Reading the interface of a minibinder for an Enterococcus NUDIX protein

We begin with an 85-residue minibinder sitting against a NUDIX domain-containing protein from Enterococcus.

Here is the target: METNDLRMVEENFQFDIQASGILWNEETDAILLSRENNEQGIQVLPGGAVKRFETSQQAVVREMLEETGYETKIVRLLALIESTFSIEENTDKTYQQINFVYLLKRVAHSDRHKIVASEEKVRPI

And here is the starting design: MKKYYLDIDASKDKKGNYNIKIDLEDENGKKISIEEIIKKALEILKKLGIPFNPKSLQSIIAFLYALLIILSKKGQVLIRYKVKK

Co-folded model of the target and the binder:
Amino acid sequence: METNDLRMVEENFQFDIQASGILWNEETDAILLSRENNEQGIQVLPGGAVKRFETSQQAVVREMLEETGYETKIVRLLALIESTFSIEENTDKTYQQINFVYLLKRVAHSDRHKIVASEEKVRPI
Amino acid sequence: MKKYYLDIDASKDKKGNYNIKIDLEDENGKKISIEEIIKKALEILKKLGIPFNPKSLQSIIAFLYALLIILSKKGQVLIRYKVKK
């Protein structure tokens, strides 16, 4: 059951808080990127909107499990991204986000149970 | 752990090119040369099959992620960016 995102929506302005994760594969020195379809068709860090009554750490672990099936744990906070942008479909509307970016590590022998699909978590950053 | 402040301003001109201004400072406000960091970020994009294209917002965002990856090895980063159509 989905709770409401921490989001403020006005006619020409939208604010939310995002949590994203970098899951590093030490053997290949590669990071996991999401290829979920979005308006811009780009590869992005897995993650999504922080919901009411959860921390950004809880949000990124939840989103990682939902999007990739990996159970992960927080290693540390890597970055805070303050962004302001508009999209081509409505240049009068401004989006503002704060994105908490965490370094993650996979929990060994992660559960392979079915993945709860994330329906609307991919947003431009 | 060291902290860095990265400011990226990208705005699209009438010809469709994004004009990108990048500033990097340490926590004391001292400017840090970004030339090597940019070079490494472009190498990451190349490895991912996403060559840098200044006309593509998608490419600018991917470039931001590459910068984040590199800088995260040095410390925490506060990133501020503005992107217009």

The binder's third strand lies alongside a target strand, with Val77, Ile79, Tyr81 and Val83 making backbone hydrogen bonds along target residues Leu78 to Ser86. Its second helix lays Tyr65, Leu68 and Ile69 on a nonpolar patch that includes target Ile31, Val44, Leu45 and Val101. From the first helix, Leu48 reaches target Leu33.

Every structure and binding effect we discuss is predicted from computer models, and none is measured. Each design is built on the best design so far and compared with it.

Design 1. With I79A, the binder is predicted to bind more tightly. Alanine keeps the third strand's backbone bonds to target Leu80 and Glu82 and still touches Ile81. Binder Leu68 trades target Val101 for Ile81, while binder Val83 loses a backbone bond. These shifts don't clearly explain the gain, but we carry Ala79 forward.

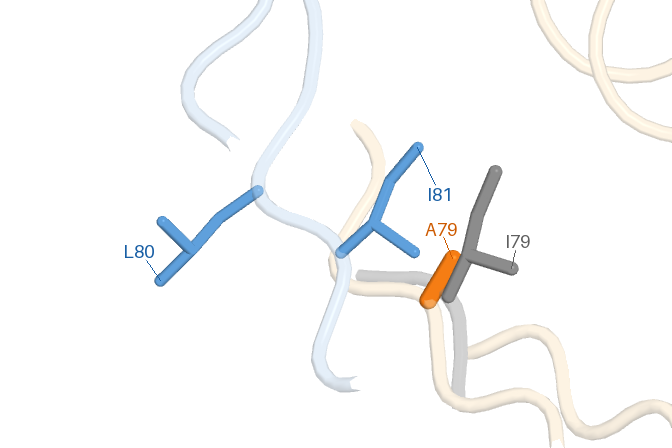
I79A beside target Leu80 and Ile81, with the old side chain in gray, the new one in orange and target residues in blue. Throughout, dashed lines are the polar contacts of just the one model drawn; some don't hold up in repeat predictions, and the text doesn't count them.

Design 2. For L48I/R80F, the predicted verdict is an impaired binder. Ile48 meets target Leu33 as leucine did, and Phe80 rests on target Glu82, which arginine only grazed. Binder Val83 loses target Phe85. Removing a positive charge near a glutamate may hurt, though we can't separate the replacements. We keep neither.

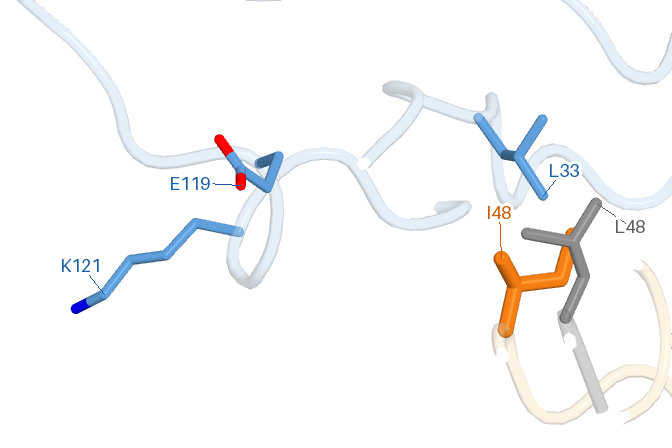
L48I with target Leu33, Glu119 and Lys121.

Design 3. Y81F is predicted to enhance affinity. This third-strand position keeps its backbone bonds to target Glu82 and Thr84 and its contact with Ser83, and now also reaches Phe85. Without the hydroxyl, the ring probably suits that nonpolar neighbor better. This becomes the best design so far.

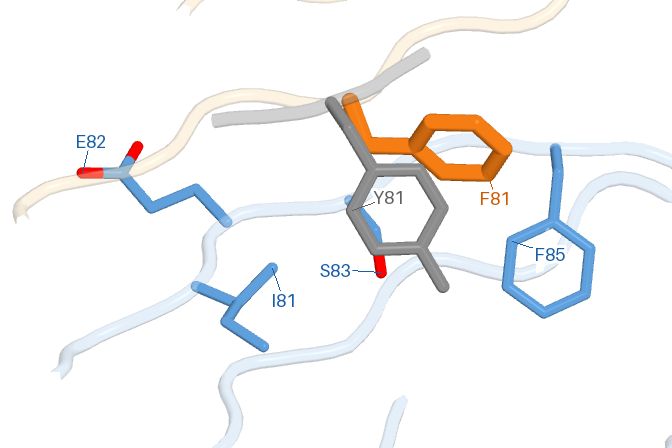
Y81F with target Ile81, Glu82, Ser83 and Phe85.

Design 4. For binding, A79S is expected to be detrimental. Serine has the same partners as alanine, and the binder even adds contacts elsewhere. Perhaps a hydroxyl is costly to bury against target Ile81. Alanine stays.

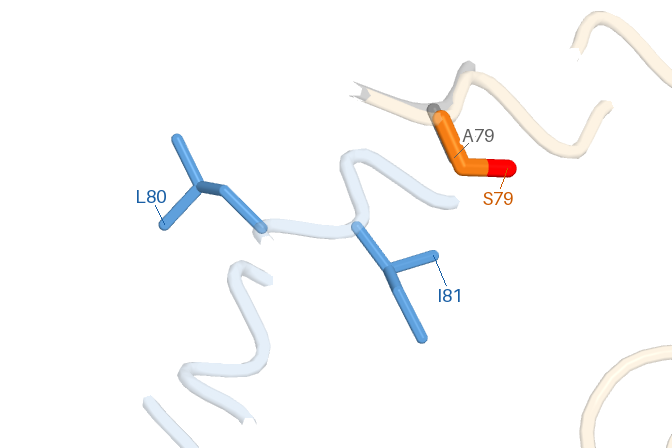
A79S beside target Leu80 and Ile81.

Design 5. With L57V, the modelled binding is tighter. Leucine, in the second helix, had no stable partner. Valine nestles against target Phe85 and Glu88, and its backbone hydrogen-bonds to Glu88. Binder Lys47, Ile69 and Lys73 also gain contacts near the target's C-terminus. The shorter side chain seems to let the helix settle closer, and we keep it.

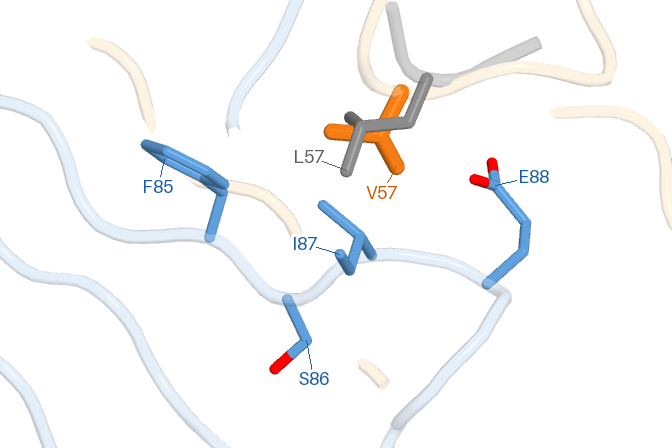
L57V with target Phe85, Ser86, Ile87 and Glu88.

Design 6. K73Y/A79T gives a severely impaired binder in the prediction. Tyr73, in the second helix, retains lysine's contacts with target Val122 and Pro124 and adds Trp24. Thr79 still touches target Ile81, but its backbone bonds to Leu80 and Glu82 vanish, and binder Leu78 loses target Leu80. Disrupted strand pairing is the likely cost, although neither replacement is tested alone. We drop both.

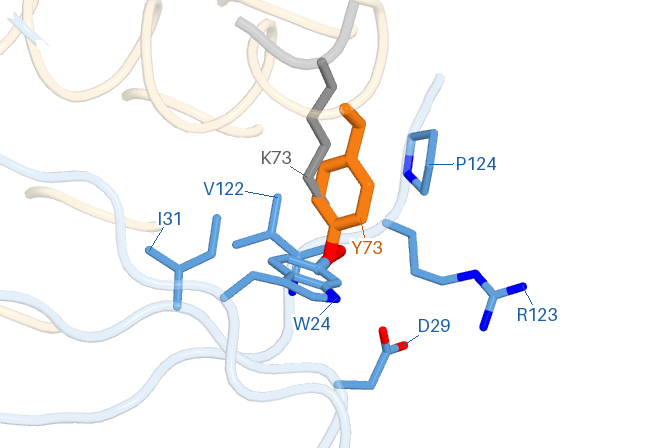
K73Y with target Trp24, Asp29, Val122 and Pro124.

Design 7. L48I/A79I comes out as affinity-enhancing in the model. Ile48 holds target Leu33, exchanges Val44 for Glu120, and gains a backbone hydrogen bond to Arg35. The restored Ile79 keeps the strand paired. Binder Leu68 moves back to target Val101, and binder Ile69 gains Trp24 and Ile31. Both isoleucines appeared in less favored designs earlier, so their surroundings probably matter. They go forward together.

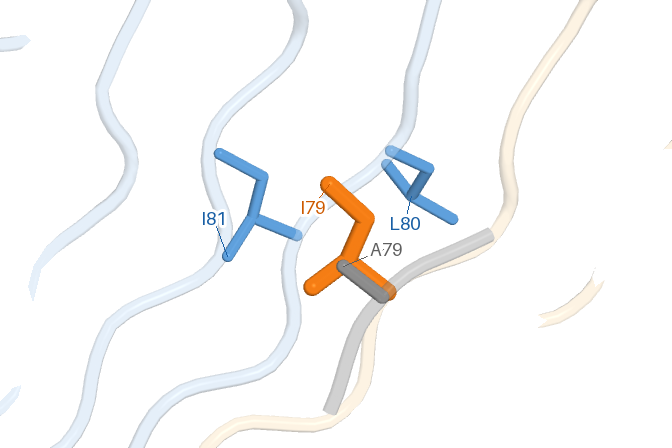
A79I beside target Leu80 and Ile81.

Design 8. L64S/K74R is predicted to be detrimental. Both sit in the second helix, where Arg74 simply takes over lysine's contact with target Ile125, and Ser64 loses leucine's faint touch on target Ile81. Serine offers less nonpolar surface and favors helices less, which could explain the decline. We set the pair aside.

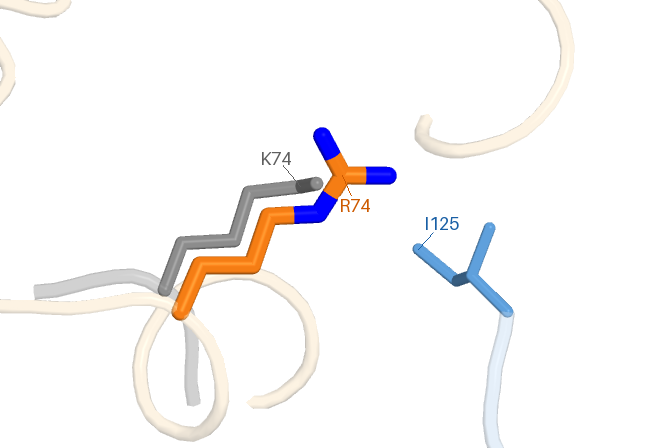
K74R beside target Ile125.

Design 9. With K82S, the binder is expected to hold about as tightly. Lysine and serine both merely brush target Thr84, so this third-strand side chain seems to contribute little. We stay with lysine.

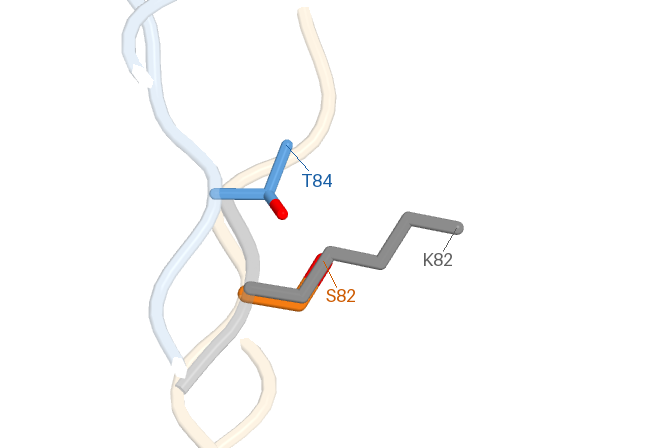
K82S beside target Thr84.

Design 10. For K85N, the computed verdict is an equivalent binder. The terminal lysine only skimmed the target around Ser86 to Thr94. Asparagine hydrogen-bonds to the backbone of target Ser86 and rests on Thr91, but binder Lys40, Gln58 and Lys74 lose contacts. Gains and losses may cancel, and Lys85 remains.

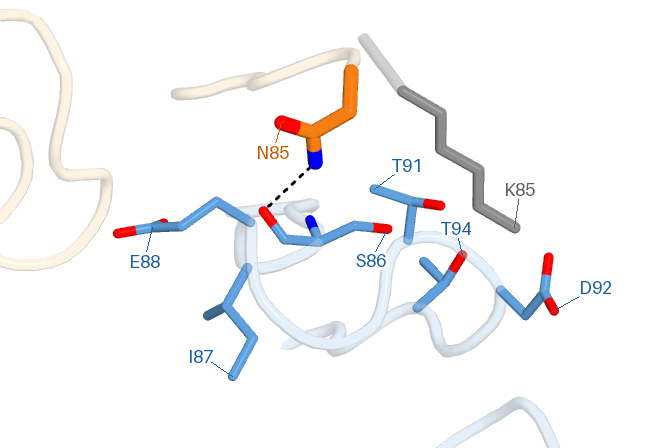
K85N with target Ser86, Thr91, Asp92 and Thr94.

Design 11. I61L/K73E is predicted to reduce affinity. In the second helix, Leu61 meets target Phe85 as isoleucine did, while Glu73 nearly loses lysine's contact with target Trp24. Binder Lys40 and Lys74 also lose contacts at the target's C-terminus. A negative charge near target Asp29 may be unwelcome, but Leu61 could share the blame. Neither is kept.

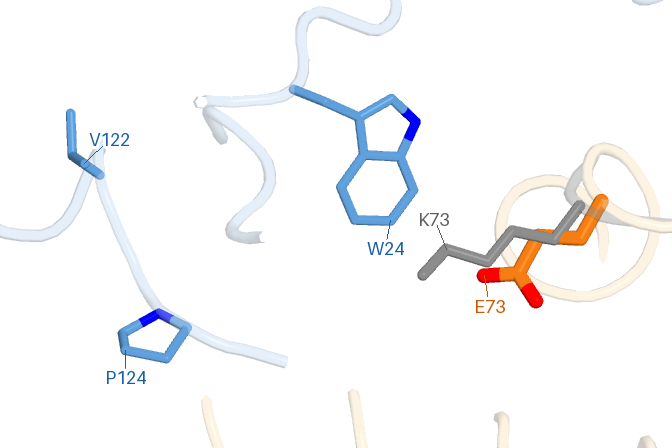
K73E with target Trp24, Val122 and Pro124.

Design 12. For predicted binding, L78W/F81K is highly detrimental. Leu78 lay on target Leu80, and Phe81 on target Ser83 and Phe85. Now the model cannot place the binder reliably, so we have no new contacts to read. A bulky tryptophan, a charge beside Phe85, or both might upset the paired strand. We discard the pair.

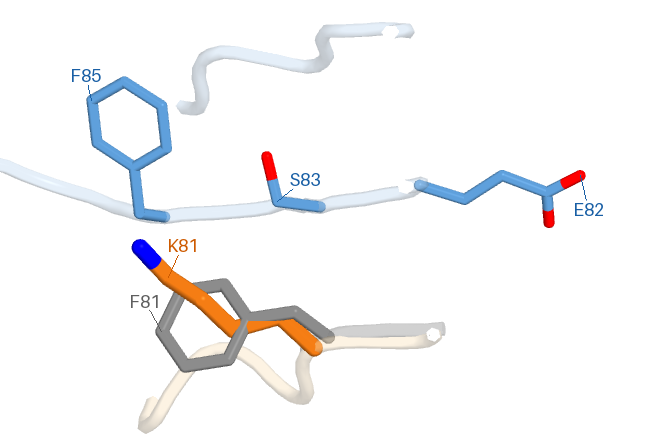
F81K with target Glu82, Ser83 and Phe85.

Design 13. With Y65D/K73Q, the binder is predicted to bind less tightly. Tyr65 covered target Val44, Leu45 and Ile81 and hydrogen-bonded to Asn99; aspartate keeps only the first two. Gln73 and binder Ile69 both lose target Trp24. A short, charged side chain seems a poor match for this nonpolar patch, though Gln73 may contribute. Neither goes forward.

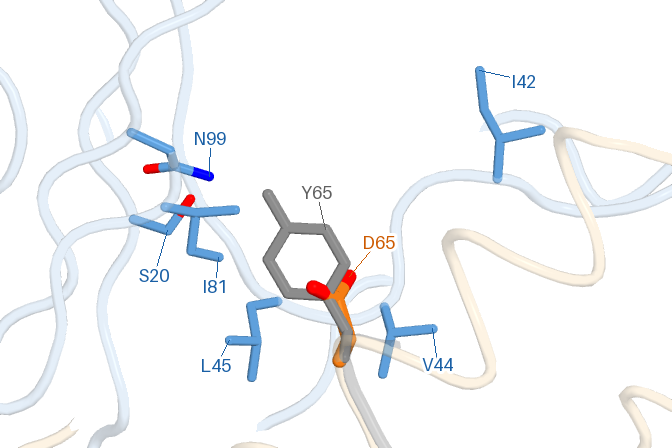
Y65D with target Val44, Leu45, Ile81 and Asn99.

Design 14. I44V yields an equivalent binder in the prediction. From the first helix, valine reaches target Val122 just as isoleucine does, so the extra carbon appears dispensable. The best design so far is unchanged.

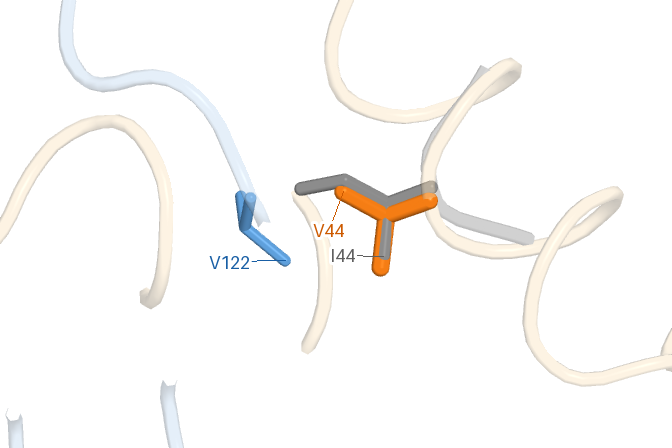
I44V beside target Val122.

Design 15. V57L is computed to reduce affinity. Returning to leucine removes valine's contacts with target Phe85, Ser86 and Glu88, including the hydrogen bond, and neighboring binder Gln58 loses target Ile87. This mirrors design 5 and supports the idea that a compact side chain fits here. Valine stays.

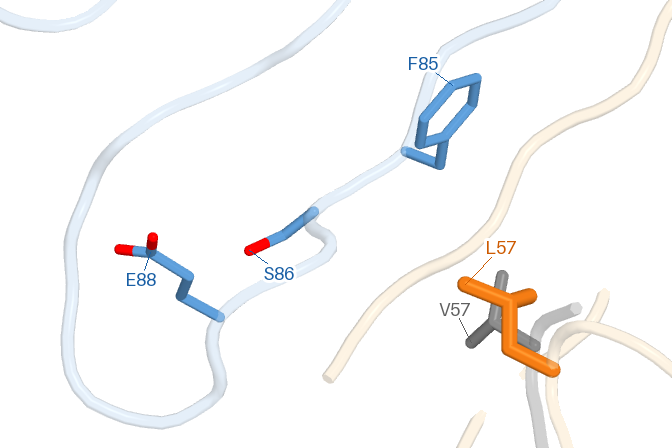
V57L with target Phe85, Ser86 and Glu88.

Design 16. For binding, K74V is expected to be neutral. Valine hardly reaches target Ile125, where lysine rested, suggesting that this contact is worth little. We retain lysine.

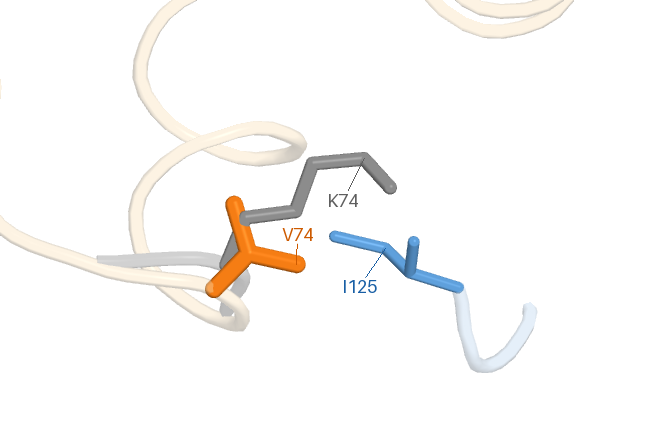
K74V beside target Ile125.

Design 17. With I44M, modelled binding is about as tight. Methionine has no lasting contact with target Val122, and binder Lys40 and Lys47 lose hydrogen bonds to the target's C-terminal backbone. That region appears forgiving, and we leave Ile44 in place.

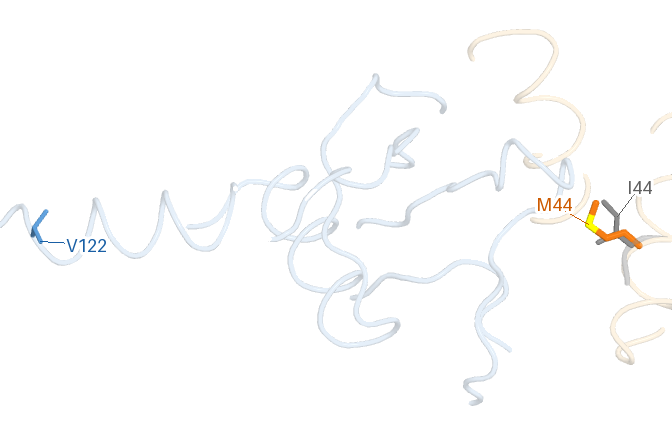
I44M beside target Val122.

Design 18. For L64R/L78F, the predicted verdict is an improved binder. Arg64 lies against target Ile81, which leucine only grazed, probably using the nonpolar stem of its side chain. Phe78 gives target Leu80 a broader partner than leucine. Binder Leu68 gains target Ile81 as binder Tyr65 loses it. We can't divide the credit, and both replacements go forward.

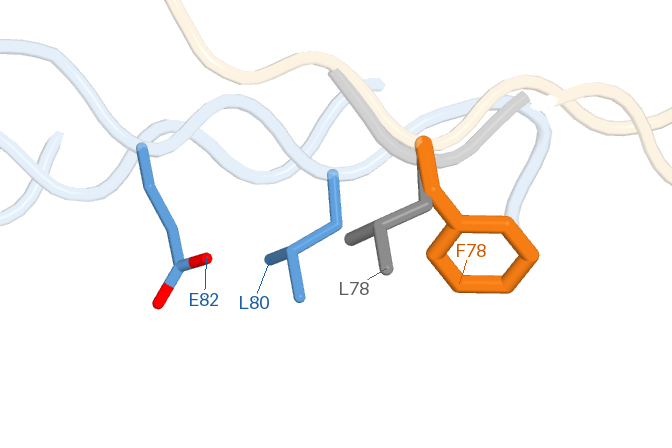
L78F beside target Leu80 and Glu82.

Design 19. K82I is predicted to leave affinity about the same. Like lysine and serine before it, isoleucine scarcely meets target Thr84, and we keep lysine.

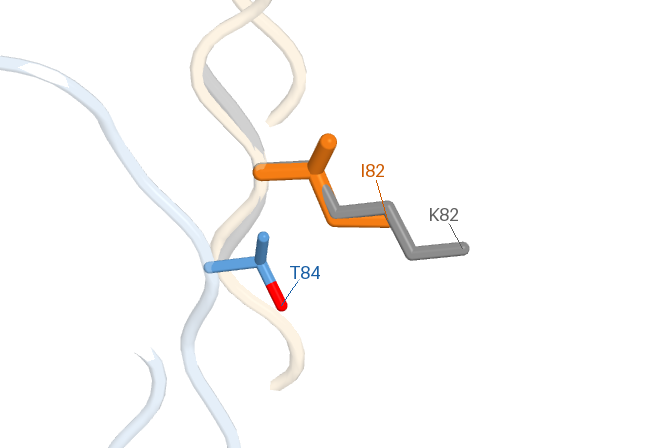
K82I beside target Thr84.

The best design overall is design 18, predicted to bind far better than the start. It carries L48I/L57V/L64R/L78F/Y81F, and its interface is modelled with confidence.

Here is its sequence: MKKYYLDIDASKDKKGNYNIKIDLEDENGKKISIEEIIKKALEILKKIGIPFNPKSVQSIIAFRYALLIILSKKGQVFIRFKVKK

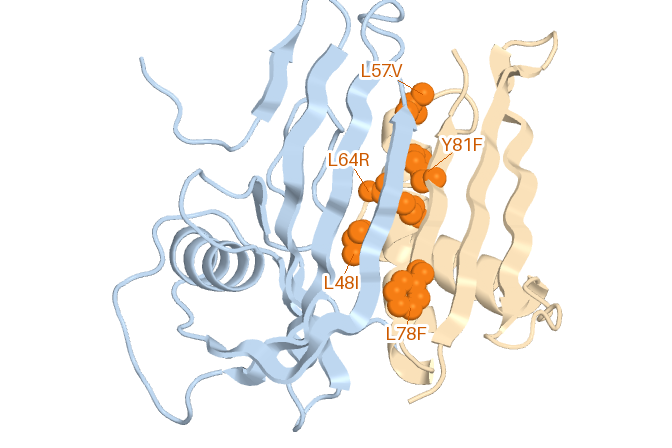
The final complex, with the target in pale blue, the binder in pale orange and side chains that differ from the start as orange spheres.

So what does this target want? The predictions favor a binder strand paired through residues 77, 79, 81 and 83 with target Leu78 to Thr84. They favor phenylalanine at 81 beside target Phe85, and a nonpolar residue at 79 against target Ile81, either alanine or isoleucine depending on context.

On the second helix, they favor compact Val57 by the target's Phe85 to Glu88 stretch. The best design also keeps Ile61 on target Phe85, and Tyr65, Leu68 and Ile69 over the nonpolar patch, with Tyr65 bonded to target Asn99. Lys73 rests on target Trp24 and forms a salt bridge with Asp29. Arg64 on target Ile81 and Phe78 on target Leu80 are supported only as a pair, and Ile48 on target Leu33 only together with Ile79.

Binder positions 44, 74, 82 and 85 tolerate the single replacements tried. The predictions argue against serine at 79 and leucine at 57. Less certainly, since these changes come in pairs, they also argue against threonine at 79, serine at 64, a charge at 65 or 81, tryptophan at 78, and giving up Lys73 or Arg80.